# Side-chain swaps in a nanobody designed against YdaS

The target was the Cro-superfamily DNA-binding transcriptional regulator YdaS from Oxalobacteraceae: MDLKNYLIATGVKKADFARAINISAALLHQWIEQIRPVAIRHCPAIEKQTGGQVARKDLRPDDWHKIWPELAEGDPGHAGRQPPSPTNILDTIPLHSVVGIDPRGSS

The starting binder was a 117-residue nanobody: EVQLVESGGGLVQPGRSLTLSCAASGFKFSPISRGWYRQAPGKQRELVAAIRESGEYIADSVKGRFTISRDNAKNSIYLQMNSLRPEDTALYYCAAIQMGEFVAFYWGQGTQVTVSS

Predicted structure:
Amino acid sequence: MDLKNYLIATGVKKADFARAINISAALLHQWIEQIRPVAIRHCPAIEKQTGGQVARKDLRPDDWHKIWPELAEGDPGHAGRQPPSPTNILDTIPLHSVVGIDPRGSS
Amino acid sequence: EVQLVESGGGLVQPGRSLTLSCAASGFKFSPISRGWYRQAPGKQRELVAAIRESGEYIADSVKGRFTISRDNAKNSIYLQMNSLRPEDTALYYCAAIQMGEFVAFYWGQGTQVTVSS
């Protein structure tokens, strides 16, 4: 999901999220309102802080292929484009620890 | 194990009402958010309504027609959908969010709502 929708869904305050990833609230506001693109170096911290719910691809939708070409090879998006059916917990695990690709944890 | 079970979907005529229910079990600690999402064919999943610690959220597209409520005794949330339109046709998902060491999203299986004459 995108970062703005993540904050709406969770109700996490912008100031608390900015503190958690060690940036200013003003910079976070610029990213949420799409005033400037999310800085590439901060994308992994946001992905980790959100438990993978806001992926690097979600933060850089226009150019993630150029920044992380390895994500295009491992995630064609074909199997996971259906609504996730699962009540699984694997979405909470950082990508480096997960063997599944959707909330179900199995493909 | 956390389980979310949706019910109350169906086929209805435009202008009618439905109430969706989501019963939850297996939480070891309270979720920070419980809500309803929907996904129409060929579209992205969208948040429709949520009850969060910060207050209730209703999407602008359904504001004034949909309301969200909870019954803590039944571990349930509800989506009251009034004045249904064909554009409300979607698979509706119940979701819950826990904030522990990691952020965890839990999803139900979904219940189909179809609005057509």

The starting site centred on the target helix carrying Tyr6, Ile8, Ala9 and Thr10. Binder Ser33 (CDR1) and Arg52 (CDR2) hydrogen-bonded to its backbone, while Ile32, Leu47, Tyr57, Ile97 and Val103 packed against it. In CDR3, Phe105 met target Met1 and Gln53, and Tyr106 met target Ile89.

All structures and outcomes were model predictions, and experiments might show otherwise. Numbering ran sequentially along each chain, without an antibody scheme. Each candidate was compared with the parent sequence, meaning the best design up to that point.

## Arg52Gln/Tyr57Pro

This CDR2 pair was predicted to impair binding. Arg52 had hydrogen-bonded to the backbone of target Ile8, and Tyr57 had rested against the same residue. The candidate could not be placed reliably. Glutamine has less reach and proline lacks an aromatic ring, so either swap may have loosened the hold on Ile8.

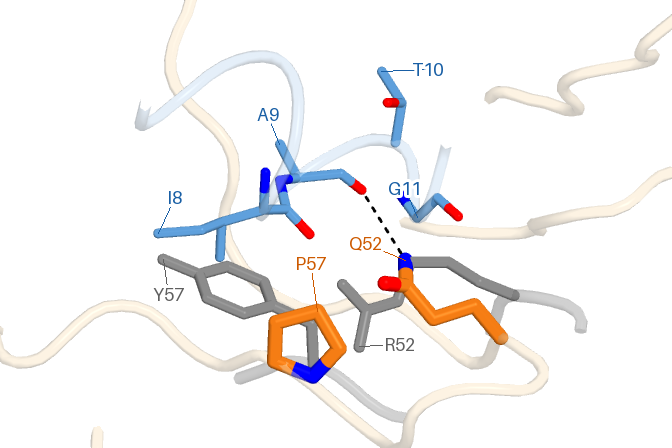
Arg52Gln/Tyr57Pro near target Ile8 to Gly11, with old side chains gray, new ones orange and target residues blue. These views use one predicted model apiece and draw its polar contacts as dashes; a bond that most other predictions lack is treated as absent in the text.

## Ile32Lys/Arg52Trp

The candidate carrying Ile32Lys/Arg52Trp ranked far lower. Both original residues had leaned on target Thr10, and no dependable arrangement emerged without them. Lysine brought charge to a nonpolar position, while rigid tryptophan probably could not reproduce arginine's hydrogen bond.

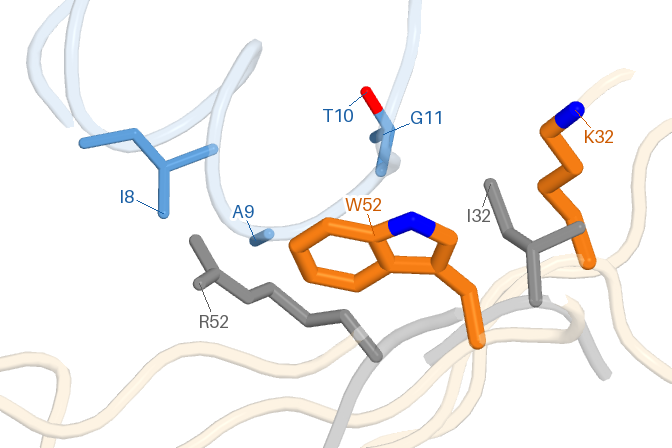
Ile32Lys/Arg52Trp beside target Ile8, Ala9, Thr10 and Gly11.

## Ser54Gly/Val103Arg

These swaps were predicted to be strongly deleterious. Ser54 in CDR2 had only grazed target Gly11, whereas Val103 in CDR3 had packed against target Tyr6. The new complex was uncertain, but a long, charged arginine seemed a poor substitute for compact valine, and glycine may have loosened CDR2.

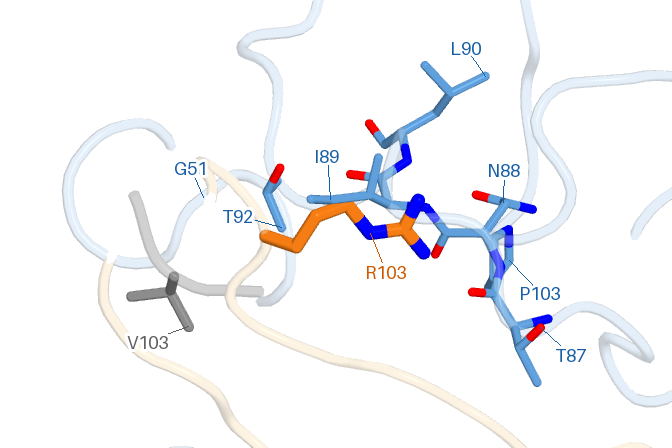
Val103Arg laid onto the parent pose, with target Gly51, Ile89 and Leu90 among the residues drawn.

## Val103Thr/Phe105Asn

By the score, this CDR3 pair was greatly inferior. It made two hydrophobic side chains polar where they had met target Tyr6, Met1 and Gln53, and left no convincing binding geometry. Loss of nonpolar surface was a plausible cause, although the two effects could not be separated.

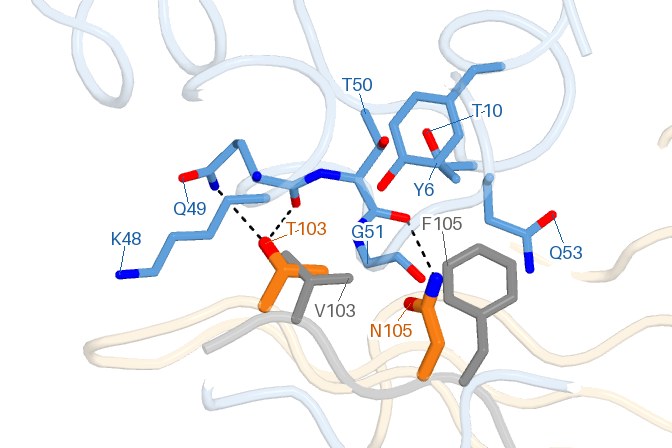
Val103Thr/Phe105Asn with target Tyr6, Thr10, Gln53 and Lys48 to Gly51.

## Arg52Val

On its own, Arg52Val was predicted to be harmful. Arginine had bonded to the target Ile8 backbone while lying against Thr10 and Gly11. Valine's contacts could not be established, but its short side chain cannot donate a hydrogen bond, suggesting that reach and polarity mattered here.

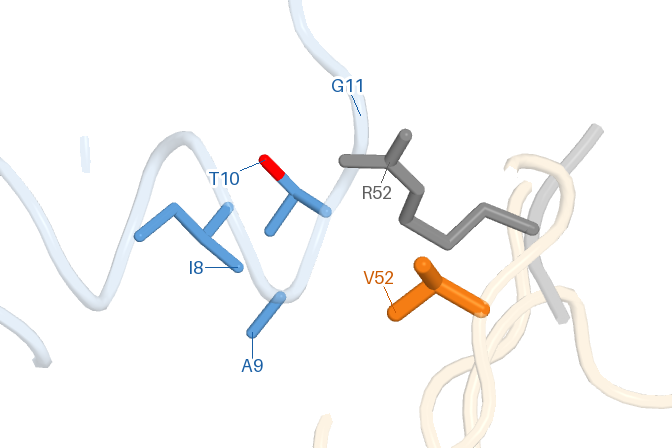
Arg52Val next to target Ile8 to Gly11.

## Arg52Gln/Ile97Ser

This combination ranked far below the parent sequence. Besides shortening residue 52, it replaced the CDR3 isoleucine that had covered target Ala9 and Thr10. No reliable complex resulted. Small, polar serine would offer those residues' methyl groups little hydrophobic contact.

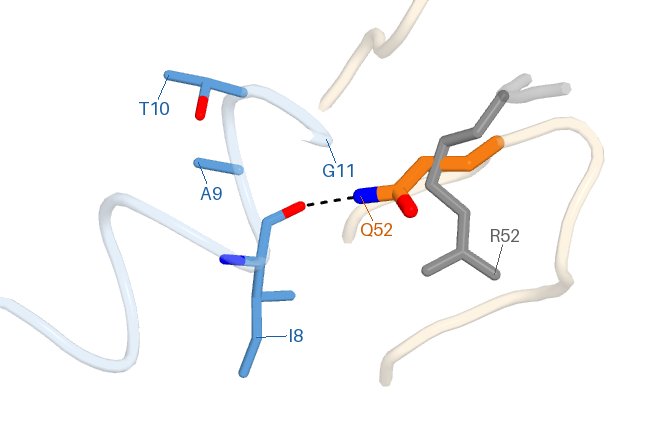
The Arg52Gln swap with target Ile8, Ala9, Thr10 and Gly11.

## Arg52His/Met99Trp

Together, these swaps were predicted to impair binding severely. Met99 in CDR3 had only brushed target Tyr6 and Val12, and the candidate's placement was unresolved. Histidine may have fallen short of the target Ile8 backbone, or tryptophan may have crowded the edge of the interface.

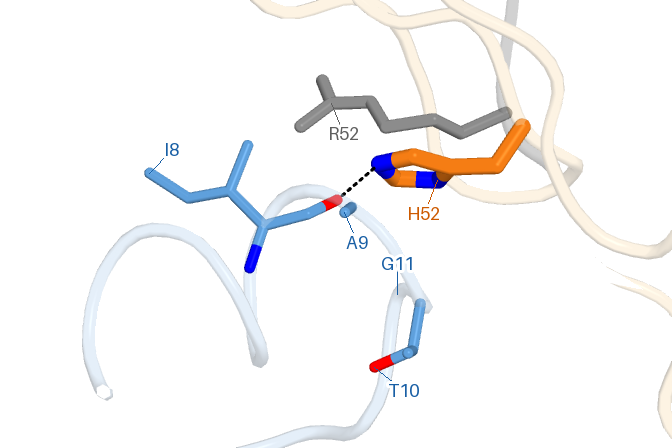
Arg52His alongside target Ile8 to Gly11.

## Val103Met

The single swap Val103Met ranked lower. Valine had sat against target Tyr6, while methionine could not be positioned with confidence. Because both are hydrophobic, the result pointed to shape, with the longer, more flexible chain perhaps fitting less well.

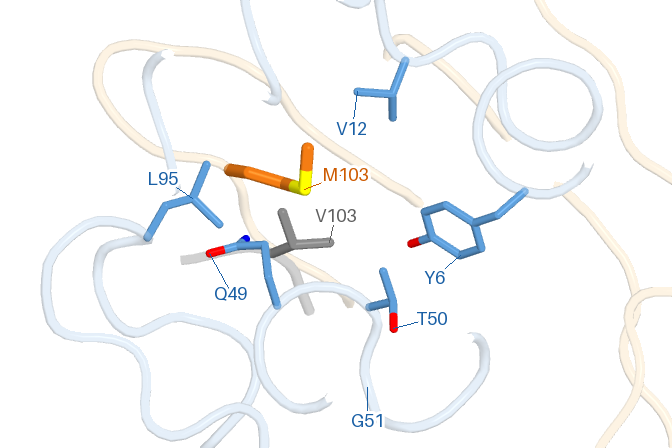
Val103Met amid target residues including Tyr6, Val12, Gln49 and Thr50.

## Phe105Leu

Phe105Leu alone was predicted to be very harmful. The ring had lain against target Met1 and Gln53, and no trustworthy pose was found with leucine. Hydrophobicity was apparently insufficient without the broad, flat aromatic face.

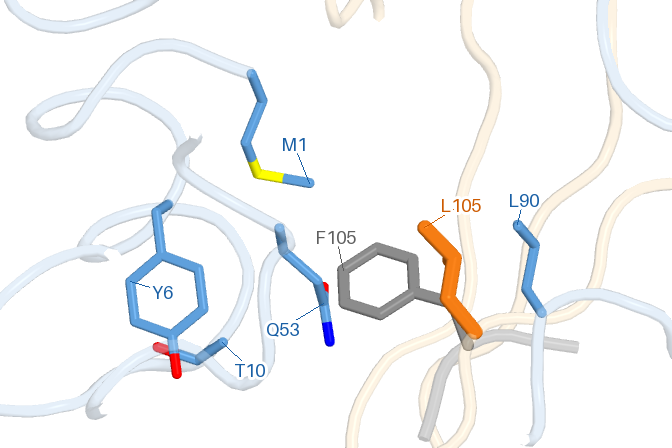
Phe105Leu with target Met1, Tyr6, Thr10, Gln53 and Leu90.

## Arg52Gln/Ala104Val

This candidate was far inferior by the score, so the starting design remained the parent sequence. Ala104 in CDR3 had made no lasting target contact, and the new interface was undefined. Glutamine may have missed the target Ile8 backbone, and branched valine could have disturbed the loop between residues 103 and 105.

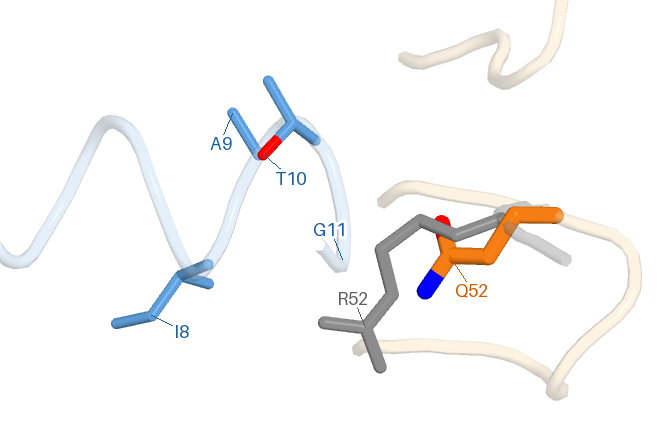
Arg52Gln superimposed on the parent pose, beside target Ile8 to Gly11.

## Ser33Asn/Phe102Met

This pair was predicted to be beneficial and was carried forward. Ser33 had hydrogen-bonded to the backbone of target Ala9, whereas the longer Asn33 bonded to that of Thr10. Residue 102 had no persistent target contact before or after. The binder shifted, bringing framework Tyr37 onto target Met1 and framework Gln44 onto target Met1 and Asp2, while binder Ile32 left Thr10. The added framework packing may have explained the gain, which could not be assigned to either swap.

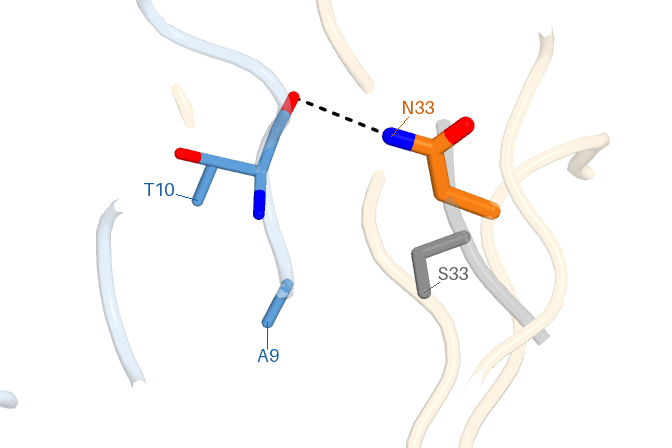
Ser33Asn beside target Ala9 and Thr10.

## Met99Arg

Met99Arg ranked higher and entered the parent sequence. Methionine had by then packed against target Thr10, and arginine instead hydrogen-bonded to its backbone. Carbonyls near a helix end are often exposed, which may have suited a long donor. As the pose adjusted, binder Val103 met Thr10, Asn33 lost its bond there, and Gln44 left target Met1 and Asp2.

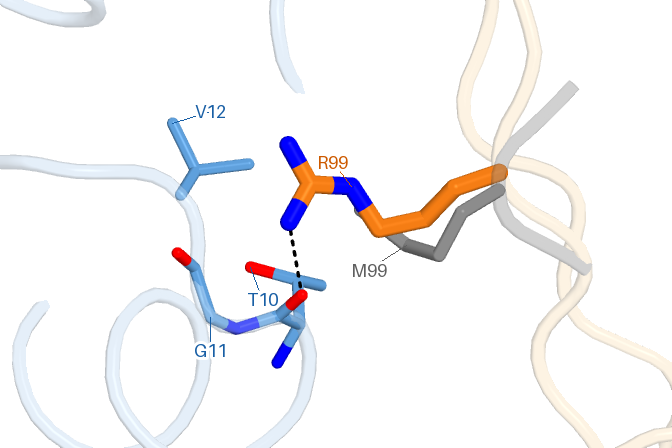
Met99Arg with target Thr10, Gly11 and Val12.

## Ile97Phe/Arg99Gln

These CDR3 swaps were predicted to be highly deleterious. Ile97 had covered target Ala9 and Thr10, and Arg99 had bonded to the Thr10 backbone. The candidate had no well-defined pose. Since glutamine can still donate hydrogen bonds, crowding by phenylalanine was a reasonable but unproven explanation.

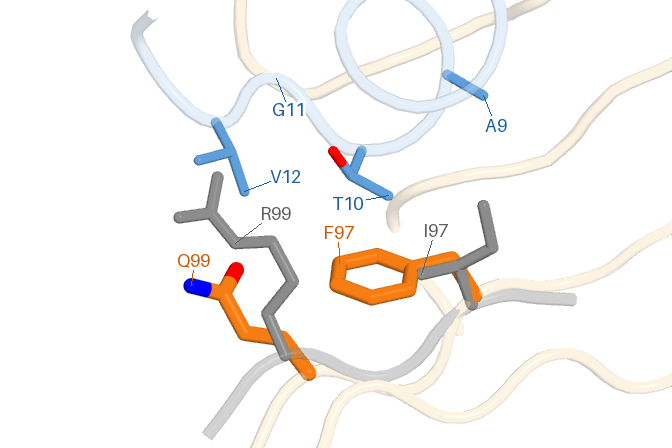
Ile97Phe/Arg99Gln near target Ala9 to Val12.

## Arg99Asn/Val103Ser

This combination was predicted to be neutral and was not retained. Asn99 kept the bond to the target Thr10 backbone, and Ser103 packed against Thr10 as valine had. A shift restored Asn33's bond to that backbone and brought binder Met102 and Trp107 onto target Gln49 and Gln53, respectively. Smaller polar residues thus seemed tolerated as a pair, although the extra contacts yielded no evident advantage.

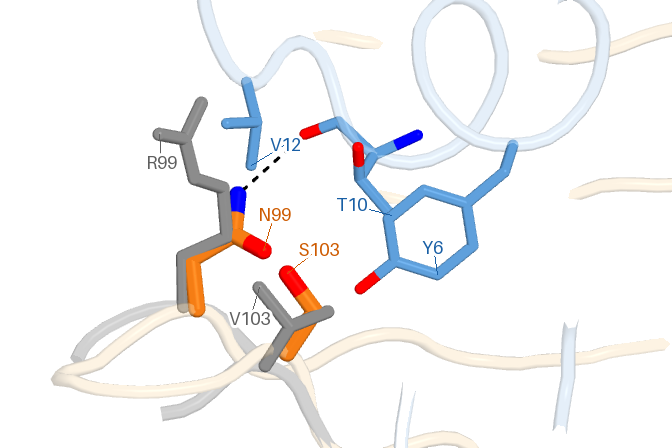
Arg99Asn/Val103Ser with target Tyr6, Thr10 and Val12, the old binder laid onto the new pose.

## Ile97Trp

With Ile97Trp alone, the design ranked far lower. Isoleucine's packing against target Ala9 and Thr10 gave way to an uncertain complex. The bulky indole probably could not fit against this close-lying helix surface, consistent with the earlier candidate containing Phe97.

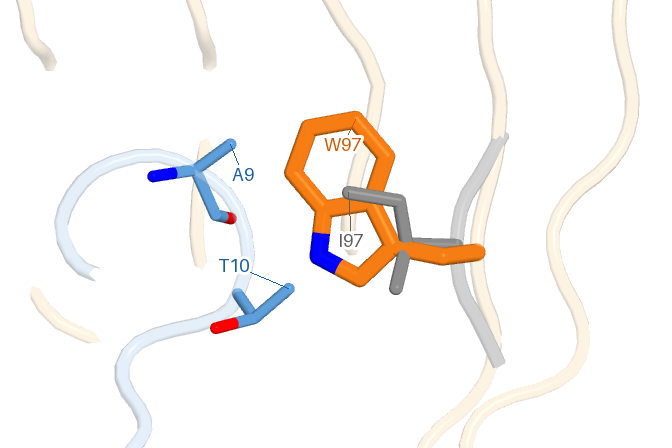
Ile97Trp laid onto the parent pose beside target Ala9 and Thr10.

## Tyr57Leu/Phe105Arg

Replacing these two aromatics was predicted to impair binding greatly. Tyr57 had contacted target Ile8, and Phe105 by then spanned target Met1, Tyr6, Thr10 and Gln53. No credible new contacts could be assigned. Burying arginine's charge in that uncharged patch was probably costly, though Leu57 may also have contributed.

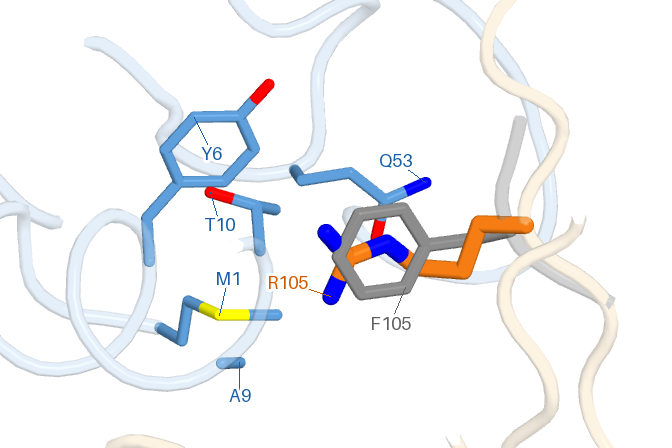
Phe105Arg overlaid on the parent pose with target Met1, Tyr6, Ala9, Thr10 and Gln53.

## Met102Ile/Val103Pro

This candidate was superior by the score and became the parent sequence. Whereas Met102 had lacked a stable contact, Ile102 packed against Gln49 and Thr50 on another target helix. Pro103 preserved valine's contact with target Thr10. The binder moved, setting framework Trp107 against target Gln53 and giving up Arg99's bond to Thr10. Proline may have stiffened CDR3 in a shape that presented isoleucine to the target, but neither swap was tested alone.

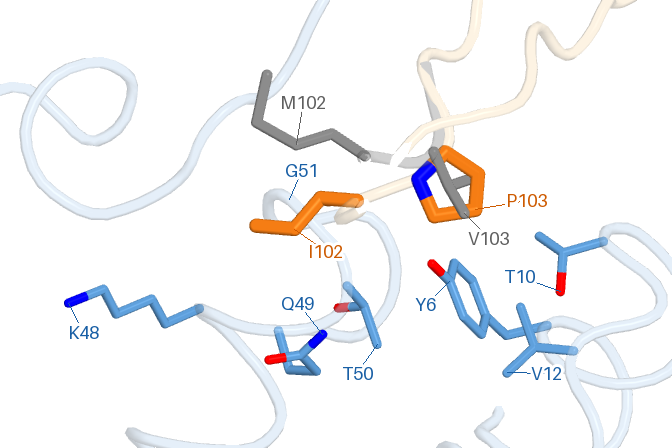
Met102Ile/Val103Pro near target Tyr6, Thr10, Gln49 and Thr50, the old binder laid onto the new pose.

## Ile97Pro/Ala104Leu

The pair was predicted to be severely harmful. Ile97 had still covered target Ala9 and Thr10, while Ala104 had no regular partner on the target. The candidate could not be confidently oriented. Proline may have removed packing and distorted the base of CDR3, or leucine may have crowded the loop.

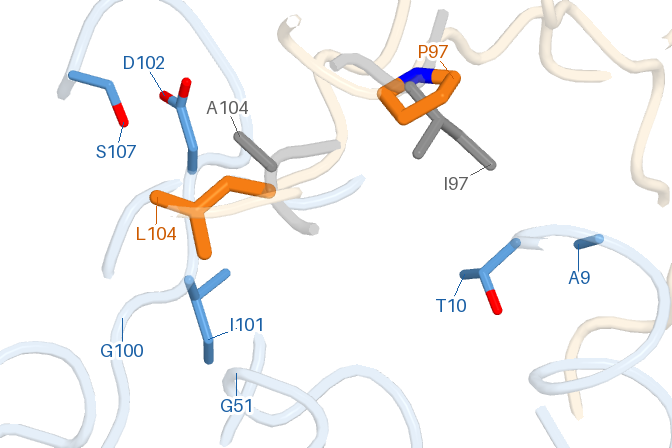
Ile97Pro/Ala104Leu laid onto the parent pose, with target residues including Ala9, Thr10 and Gly51.

## Asn33Ser/Ile102Gly

This candidate ranked much lower and was not kept. In the parent sequence, Asn33 had bonded to the target Ala9 backbone, and serine did likewise. Gly102 lost the packing against target Gln49 and Thr50, and in the shifted pose the backbone of framework Leu47 no longer bonded to target Asn5. The contacts pointed to the missing isoleucine, without excluding an effect of serine.

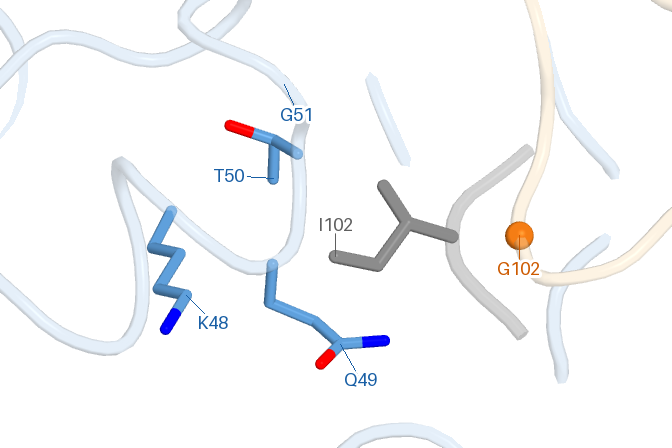
Ile102Gly beside target Lys48, Gln49, Thr50 and Gly51.

## Ser33Asn/Met99Arg/Phe102Ile/Val103Pro

The best design overall carried these four net swaps: EVQLVESGGGLVQPGRSLTLSCAASGFKFSPINRGWYRQAPGKQRELVAAIRESGEYIADSVKGRFTISRDNAKNSIYLQMNSLRPEDTALYYCAAIQRGEIPAFYWGQGTQVTVSS

It ranked far higher than the starting design, and its interface was predicted with moderate confidence.

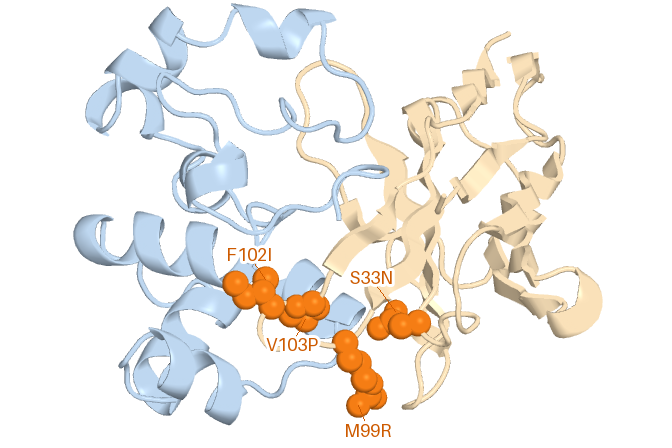
The whole final complex, with the target pale blue, the binder pale orange and side chains differing from the start as orange spheres.

The predictions favored hydrogen-bond donors facing the backbone of target Ile8 and Ala9, supplied by binder Arg52 and Asn33, with Tyr57 packed against Ile8. Arg99 was preferred to methionine, although its hydrogen bond did not persist. In CDR3 they also favored a medium-sized aliphatic Ile97 over target Ala9 and Thr10, an aromatic Phe105 across target Met1, Tyr6, Thr10 and Gln53, and Ile102 against target Gln49 and Thr50, paired with a compact residue such as Pro103.

The unaltered framework completed the modelled interface. Binder Tyr37 and Leu47 lay on the target's N-terminal segment, Trp107 and Gln44 bonded to target Gln53 and Asp58, respectively, and Arg45 and Tyr93 met target Pro83.

Single swaps argued against a short nonpolar residue at binder position 52, a bulky ring at 97, a long chain at 103 and loss of the ring at 105. With less certainty, paired swaps also disfavored other replacements of Arg52 or Ile97, charge at 103 or 105, and glycine at 102.